The target is an HTH marR-type domain-containing protein from Micrococcales.

Target sequence: MSEIQSAPPAAAIAEADVPWLSDDEQRAWRAYLRGSRALEVILDAELQAVGVSLAEYELLSMLSEAPCLTMRMSKLADQTVQSRSRVTHTATRLQRRGWVERHPAPDDGRGIQLHLTDDGLAAVRFAARVHATGVQEHLIRQMDPALFRSLGDAMDKVRTHLLGEQPANYNP

Starting minibinder: MTRREFDDALLDPAIYDVALETLERGLEQGLKTEDEVYELAREVYRRRLGEDPRADELLRLMGRFLLRLMRRANPAKMARVAAEWRTSR

The two are predicted to dock like this:
Amino acid sequence: MSEIQSAPPAAAIAEADVPWLSDDEQRAWRAYLRGSRALEVILDAELQAVGVSLAEYELLSMLSEAPCLTMRMSKLADQTVQSRSRVTHTATRLQRRGWVERHPAPDDGRGIQLHLTDDGLAAVRFAARVHATGVQEHLIRQMDPALFRSLGDAMDKVRTHLLGEQPANYNP
Amino acid sequence: MTRREFDDALLDPAIYDVALETLERGLEQGLKTEDEVYELAREVYRRRLGEDPRADELLRLMGRFLLRLMRRANPAKMARVAAEWRTSR
Repeated sequence: MSEIQSAPPAAAIAEADVPWLSDDEQRAWRAYLRGSRALEVILDAELQAVGVSLAEYELLSMLSEAPCLTMRMSKLADQTVQSRSRVTHTATRLQRRGWVERHPAPDDGRGIQLHLTDDGLAAVRFAARVHATGVQEHLIRQMDPALFRSLGDAMDKVRTHLLGEQPANYNP
Repeated sequence: MTRREFDDALLDPAIYDVALETLERGLEQGLKTEDEVYELAREVYRRRLGEDPRADELLRLMGRFLLRLMRRANPAKMARVAAEWRTSR
């Protein structure tokens, strides 16, 4: 009377196949998440004490090292690993402050270049010492130099896996 | 003094120290005008570096520059920033 037995449920072994983190991996992973978040929060708060956000500083510092203080917005997004809309939002804030100008890209009527103004150069030079001091105090001096270099090497492996090789001109 | 010359002056640690102290004290005092910030910058410069009439143009540009930062500054961490800078020198 009954029908032929259907295939067994496909979900019966999903839990056994999950590559769960070990206790040590979970501890290290949570430490990385919390540490990196706390670092970003304090670096941003210290920059904001001098009137600059971390997001603004990232774009200003990239521009300050660019040829002719100018860079396409798409290249800024790529090199900071941010969405185009996020970079556009920050660029709008910087333009309102008089720190950047937008220009059409010379070889593409739809592309936009950002240029760092003299006021923007003063702002990033002032903020750079606050930022460097904060990175030194809150991250670099909290560990041995060898450990900090190992952190860099570890994150380079992750970046290379996700993004491929990059030029050495990103410098927040 | 050109704006580029002002930008380059901020690379000098002595000038930077004047700017940072002026910013810290200007925020604490609630200064709102270029002239107020300029006068504070003059006082800080004179105390740190002595009297120098050639610095007047620099200090006027500094007052204008710092006021623009102060308008957007969140002073909650200013004491920490100042202390970290002092210990990093």

All structures and binding outcomes here are computed rather than measured, so experiments might show something different.

Round 1 tries Tyr16→Phe + Leu20→Ile in binder helix 2. Both original residues rest against target Phe126, and Tyr16 also hydrogen-bonds to its backbone and touches target Arg129. Should this variant bind worse than the starting design?

Result: Yes, predicted binding is worse, and the start remains the current lead. Phe16 keeps the packing without the hydrogen bond, while Ile20 only grazes target Phe126 and Val130, suggesting a looser fit.

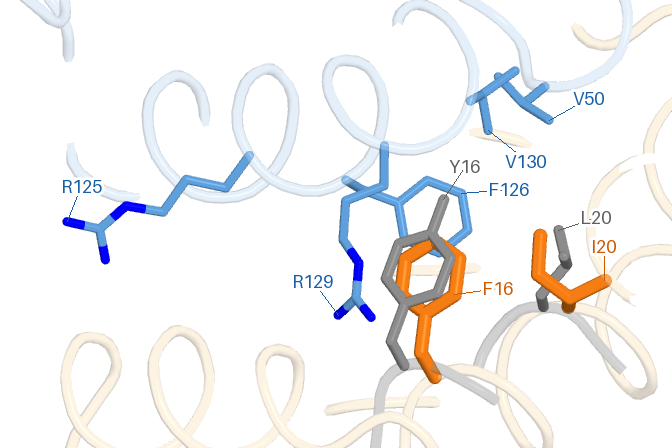
Tyr16→Phe + Leu20→Ile near target Phe126 and Arg129, with old side chains gray, new ones orange and target residues blue. Each close-up shows one of several predicted models, with close polar atoms joined by dashes; the text counts only contacts that most of the models share.

Round 2 tries Arg68→Tyr in binder helix 4, where arginine forms a salt bridge with target Asp119 and a hydrogen bond to the backbone of target Arg97. Would dropping this edit mean missing a better binder?

Result: No, drop it; predicted binding declines. Tyrosine keeps the hydrogen bond and meets target Trp99, which apparently cannot make up for the lost salt bridge.

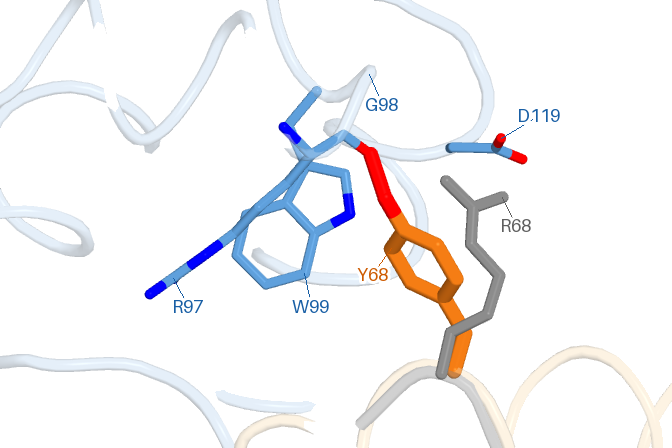
Arg68→Tyr beside target Arg97, Trp99 and Asp119.

Round 3 tries Phe6→Ile + Asp7→Tyr in binder helix 1. Both original residues touch target Ala122; Asp7 also contacts target Leu121, lies near Asp118 and makes a backbone hydrogen bond to Arg125. Is binding preserved?

Result: No, it is predicted to fall. Tyr7 retains the packing and hydrogen bond, but Ile6 has no stable contact, so losing the phenylalanine ring may be the cost.

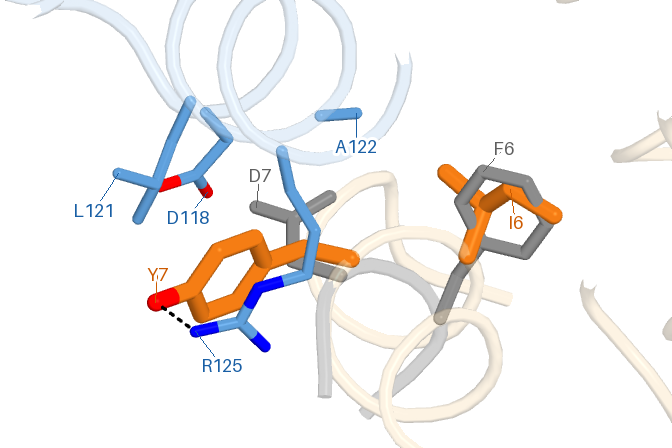
Phe6→Ile + Asp7→Tyr near target Leu121, Ala122 and Arg125.

Round 4 tries Arg68→Val + Val81→Lys. Binder Arg68 holds target Asp119 and Arg97, while Val81, in helix 5, sits against target Glu46 and Val130. Should we expect weaker binding than the current lead's?

Result: Yes, far weaker in the prediction. Val68 merely brushes target Trp99, and Lys81 finds no lasting partner. Giving up both a salt bridge and snug packing probably explains the drop.

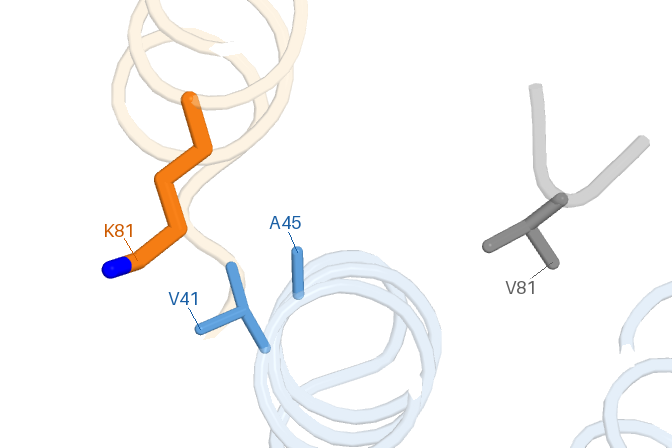
Val81→Lys near target Val41 and Ala45, with the old binder overlaid on the new pose.

Round 5 tries Leu23→Arg + Leu66→Lys. Leu23, in binder helix 2, lies against target Val50 and Phe126; Leu66, in helix 4, just reaches that ring. Would discarding this pair cost us a better binder?

Result: No, predicted binding falls sharply. The binder cannot be placed reliably, so its new contacts are unknown, but long charged side chains plausibly suit this hydrophobic patch poorly.

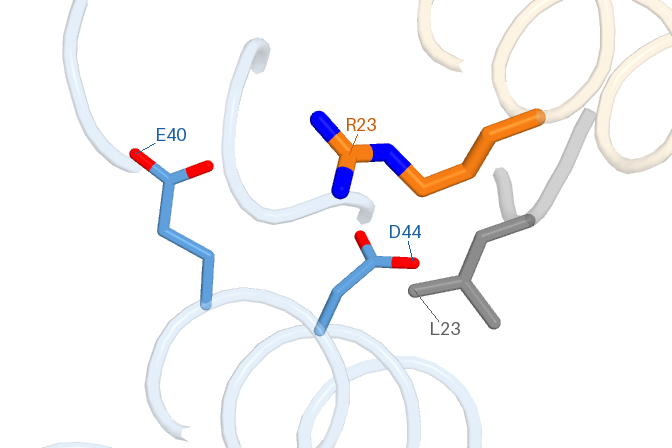
Leu23→Arg with target Glu40 and Asp44, the old binder overlaid on the new pose.

Round 6 tries Asp8→Arg + Asn74→His. Asp8, in binder helix 1, forms a salt bridge with target Arg125; the loop residue Asn74 touches target Gln48, their backbones hydrogen-bonded. Does binding hold up?

Result: No, modelled binding is reduced. His74 adds a backbone hydrogen bond to target Ala49, but Arg8 hardly contacts Arg125. Replacing an attractive charge pair with like charges may outweigh the gain.

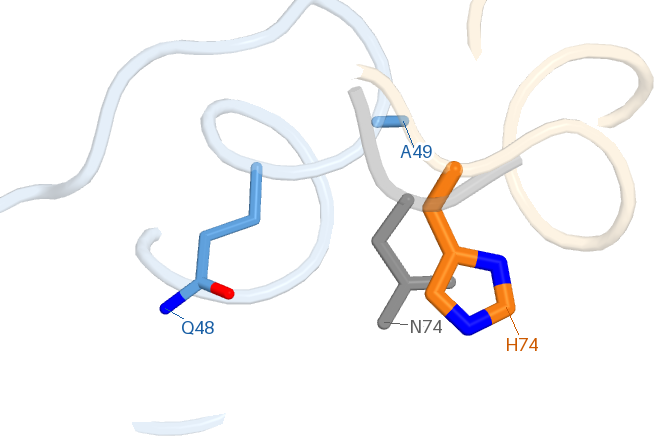
Asn74→His beside target Gln48 and Ala49.

Round 7 tries Leu10→Gln + Arg80→Leu. Leu10, in binder helix 1, covers target Ala122, and Arg80, in helix 5, leans on target Glu46. Should this variant bind worse than the current lead?

Result: Yes, it is predicted to be far worse, with no dependable binding arrangement. Either a polar group over Ala122 or the loss of positive charge beside Glu46 could be responsible.

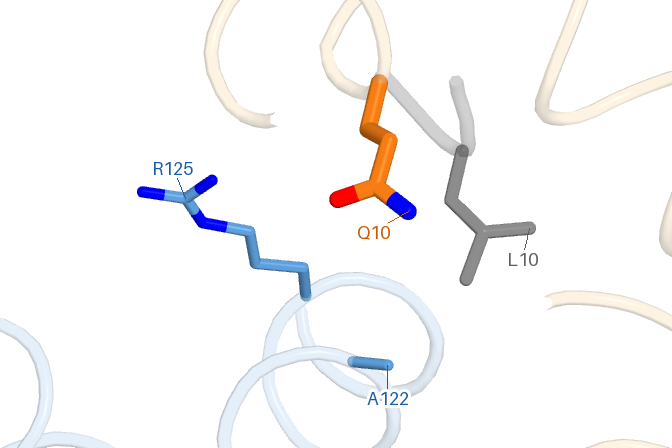
Leu10→Gln near target Ala122 and Arg125.

Round 8 tries Tyr16→Phe alone, removing the binder hydroxyl that bonds to the backbone of target Phe126. If we leave it out, do we miss a better binder?

Result: Yes, keep it; predicted binding improves, and this becomes the current lead. The ring still meets target Phe126 and Arg129, so perhaps the hydrogen bond does not repay the cost of taking a hydroxyl out of water. This also implicates Leu20→Ile in round 1's decline.

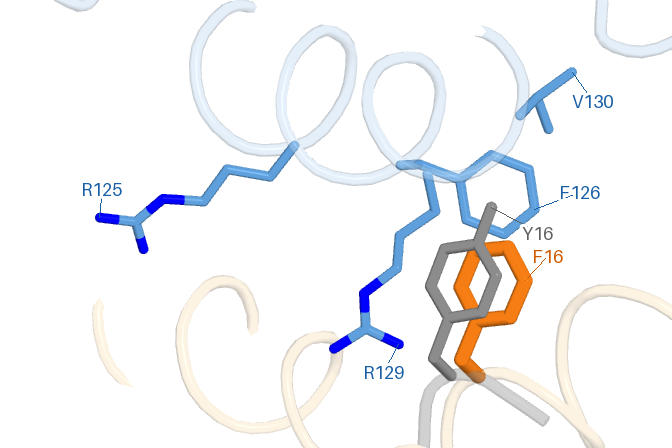
Tyr16→Phe beside target Phe126 and Arg129.

Round 9 tries Phe65→Tyr in binder helix 4, where the ring nestles against target Ala122, Ala123 and Phe126. Is binding preserved?

Result: No, predicted binding is greatly reduced, and the binder's placement becomes uncertain. This tight nonpolar site probably offers a hydroxyl neither room nor a partner.

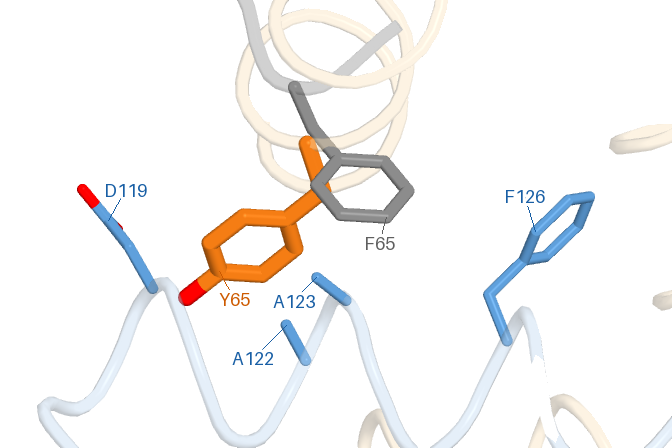
Phe65→Tyr among target Ala122, Ala123 and Phe126.

Round 10 tries Phe6→Trp + Phe16→Asn. Binder Phe6 touches target Ala122, and Phe16 spans target Phe126 and Arg129. Should the variant fall behind the current lead?

Result: Yes, far behind in predicted binding. Trp6 still reaches Ala122, but Asn16 keeps only Arg129. Lost aromatic packing against Phe126 is a likely cause, though the edits are not separated.

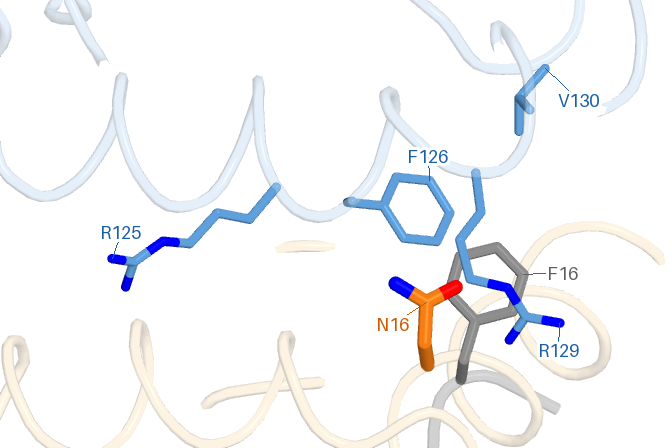
Phe16→Asn near target Phe126 and Arg129.

Round 11 tries Leu66→Ile + Lys77→Glu. Binder Leu66 skims target Phe126, while Lys77, in helix 5, lies along target Ile42, Ala45 and Glu46. Would dropping this pair mean missing a better binder?

Result: Yes, it is predicted to bind better, and both edits join the current lead. Ile66 makes no consistent target contact, and Glu77 touches the same residues as lysine. These contacts do not explain the gain, and neither edit can be credited alone.

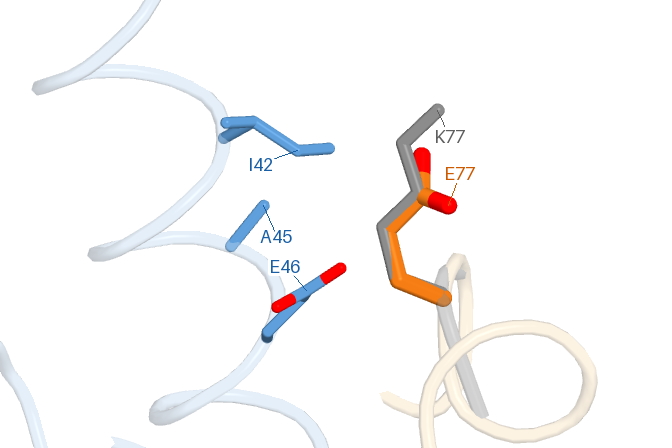
Lys77→Glu beside target Ile42, Ala45 and Glu46.

Round 12 tries Asp7→Lys + Phe16→Glu. Binder Asp7 touches target Leu121, Ala122 and Arg125 near Asp118, and binder Phe16 covers target Phe126 and Arg129. Is binding maintained?

Result: No, computed binding drops steeply, and no trustworthy pose emerges. Although both new charges look complementary to nearby target residues, putting a carboxylate against Phe126 may cost much more than they offer.

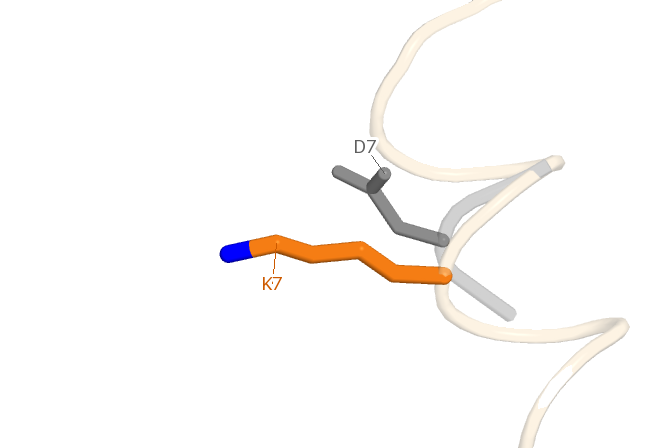
Asp7→Lys, with the old binder overlaid on the new pose and no target residue close enough to draw.

Round 13 tries Phe16→Tyr, returning a hydroxyl to the binder ring that contacts target Phe126 and Arg129. Should it bind worse than the current lead?

Result: Yes, predicted binding is worse, even though the hydrogen bond to Phe126 returns and binder Arg80 gains a salt bridge with target Glu46. As in round 8, the hydroxyl seems to carry a net cost.

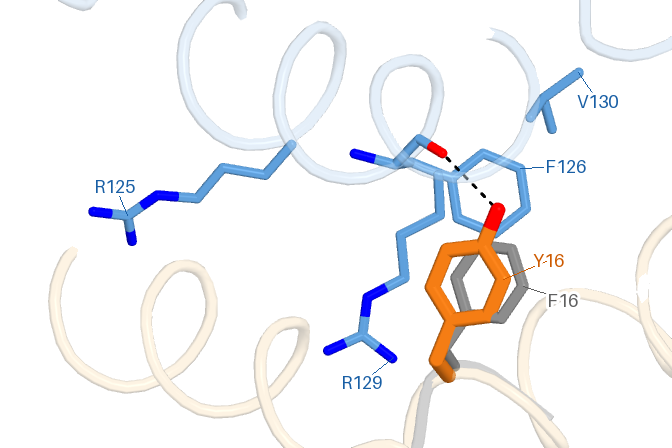
Phe16→Tyr beside target Phe126 and Arg129.

Round 14 tries Glu84→Arg in binder helix 5. The glutamate touches target Glu137, hydrogen-bonds to target His138 and sits near the target's like-charged Glu46. Would setting this edit aside forfeit a better binder?

Result: No, predicted binding declines. Arg84 forms a salt bridge with Glu46 and touches Glu137 and His138, but the hydrogen bond disappears. Binder Glu77 and Arg80 also lose their packing against Glu46, so the new pairing may come at its neighbors' expense.

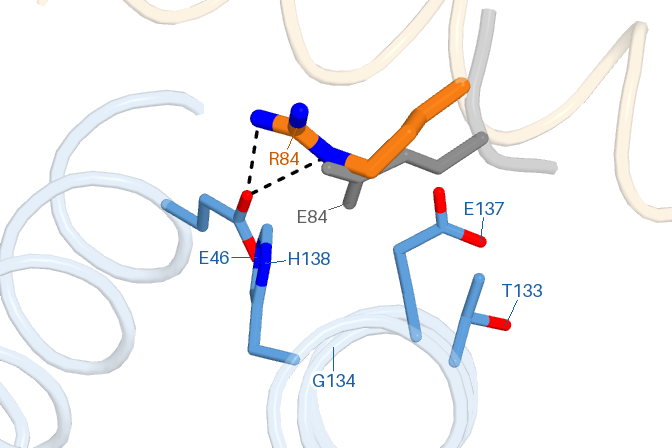
Glu84→Arg among target Glu46, Glu137 and His138.

Round 15 tries Asp7→Ala + Phe16→Tyr. Binder Asp7 rests on target Leu121, Ala122 and Arg125 close to Asp118, while binder Phe16 meets target Phe126 and Arg129. Is binding preserved?

Result: Preserved and improved in the prediction, making this the current lead. Ala7 keeps Leu121, Ala122 and the backbone hydrogen bond to Arg125, Tyr16 regains its hydrogen bond, and binder Arg4 settles against Asp118. Since Phe16→Tyr alone loses in round 13, the credit goes to Asp7→Ala, probably for relieving repulsion from Asp118 without adding bulk.

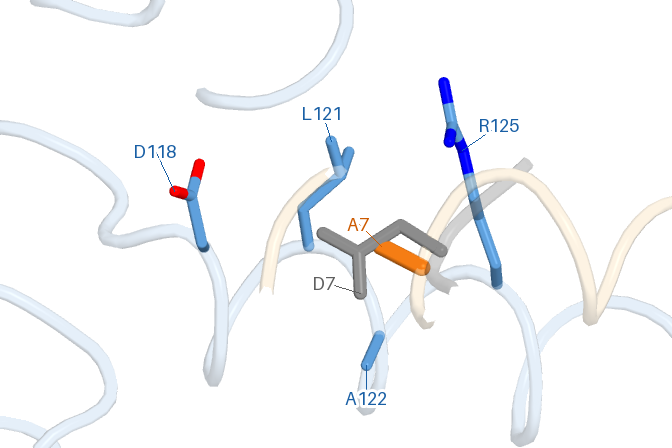
Asp7→Ala near target Asp118, Leu121, Ala122 and Arg125.

The best design overall carries Asp7→Ala + Leu66→Ile + Lys77→Glu, with position 16 back at tyrosine. Its interface is modelled with confidence, and it is predicted to bind far better than the start.

Final sequence: MTRREFADALLDPAIYDVALETLERGLEQGLKTEDEVYELAREVYRRRLGEDPRADELLRLMGRFILRLMRRANPAEMARVAAEWRTSR

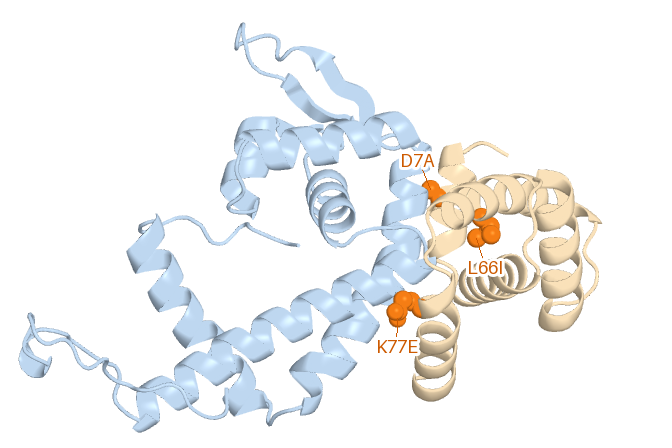
The final complex, with the target pale blue, the binder pale orange and side chains that differ from the start as orange spheres.

The predictions favor a hydrophobic cover over target Ala122 and Phe126, supplied by binder Phe6, Leu10, Leu20, Leu23, Phe65 and Leu69. Binder position 16 does best with an aromatic ring, phenylalanine beating tyrosine in direct comparisons, although Phe16 is untested alongside Ala7.

Around that core, they favor small, neutral Ala7, compact Val81, and Asp8 paired with target Arg125. Binder Arg68 and Glu84 fare better than the replacements tried, while Ile66 and Glu77 are supported only as a pair. They argue against a hydroxyl at position 65, polar or charged side chains in the hydrophobic patch, and new salt bridges that displace existing contacts.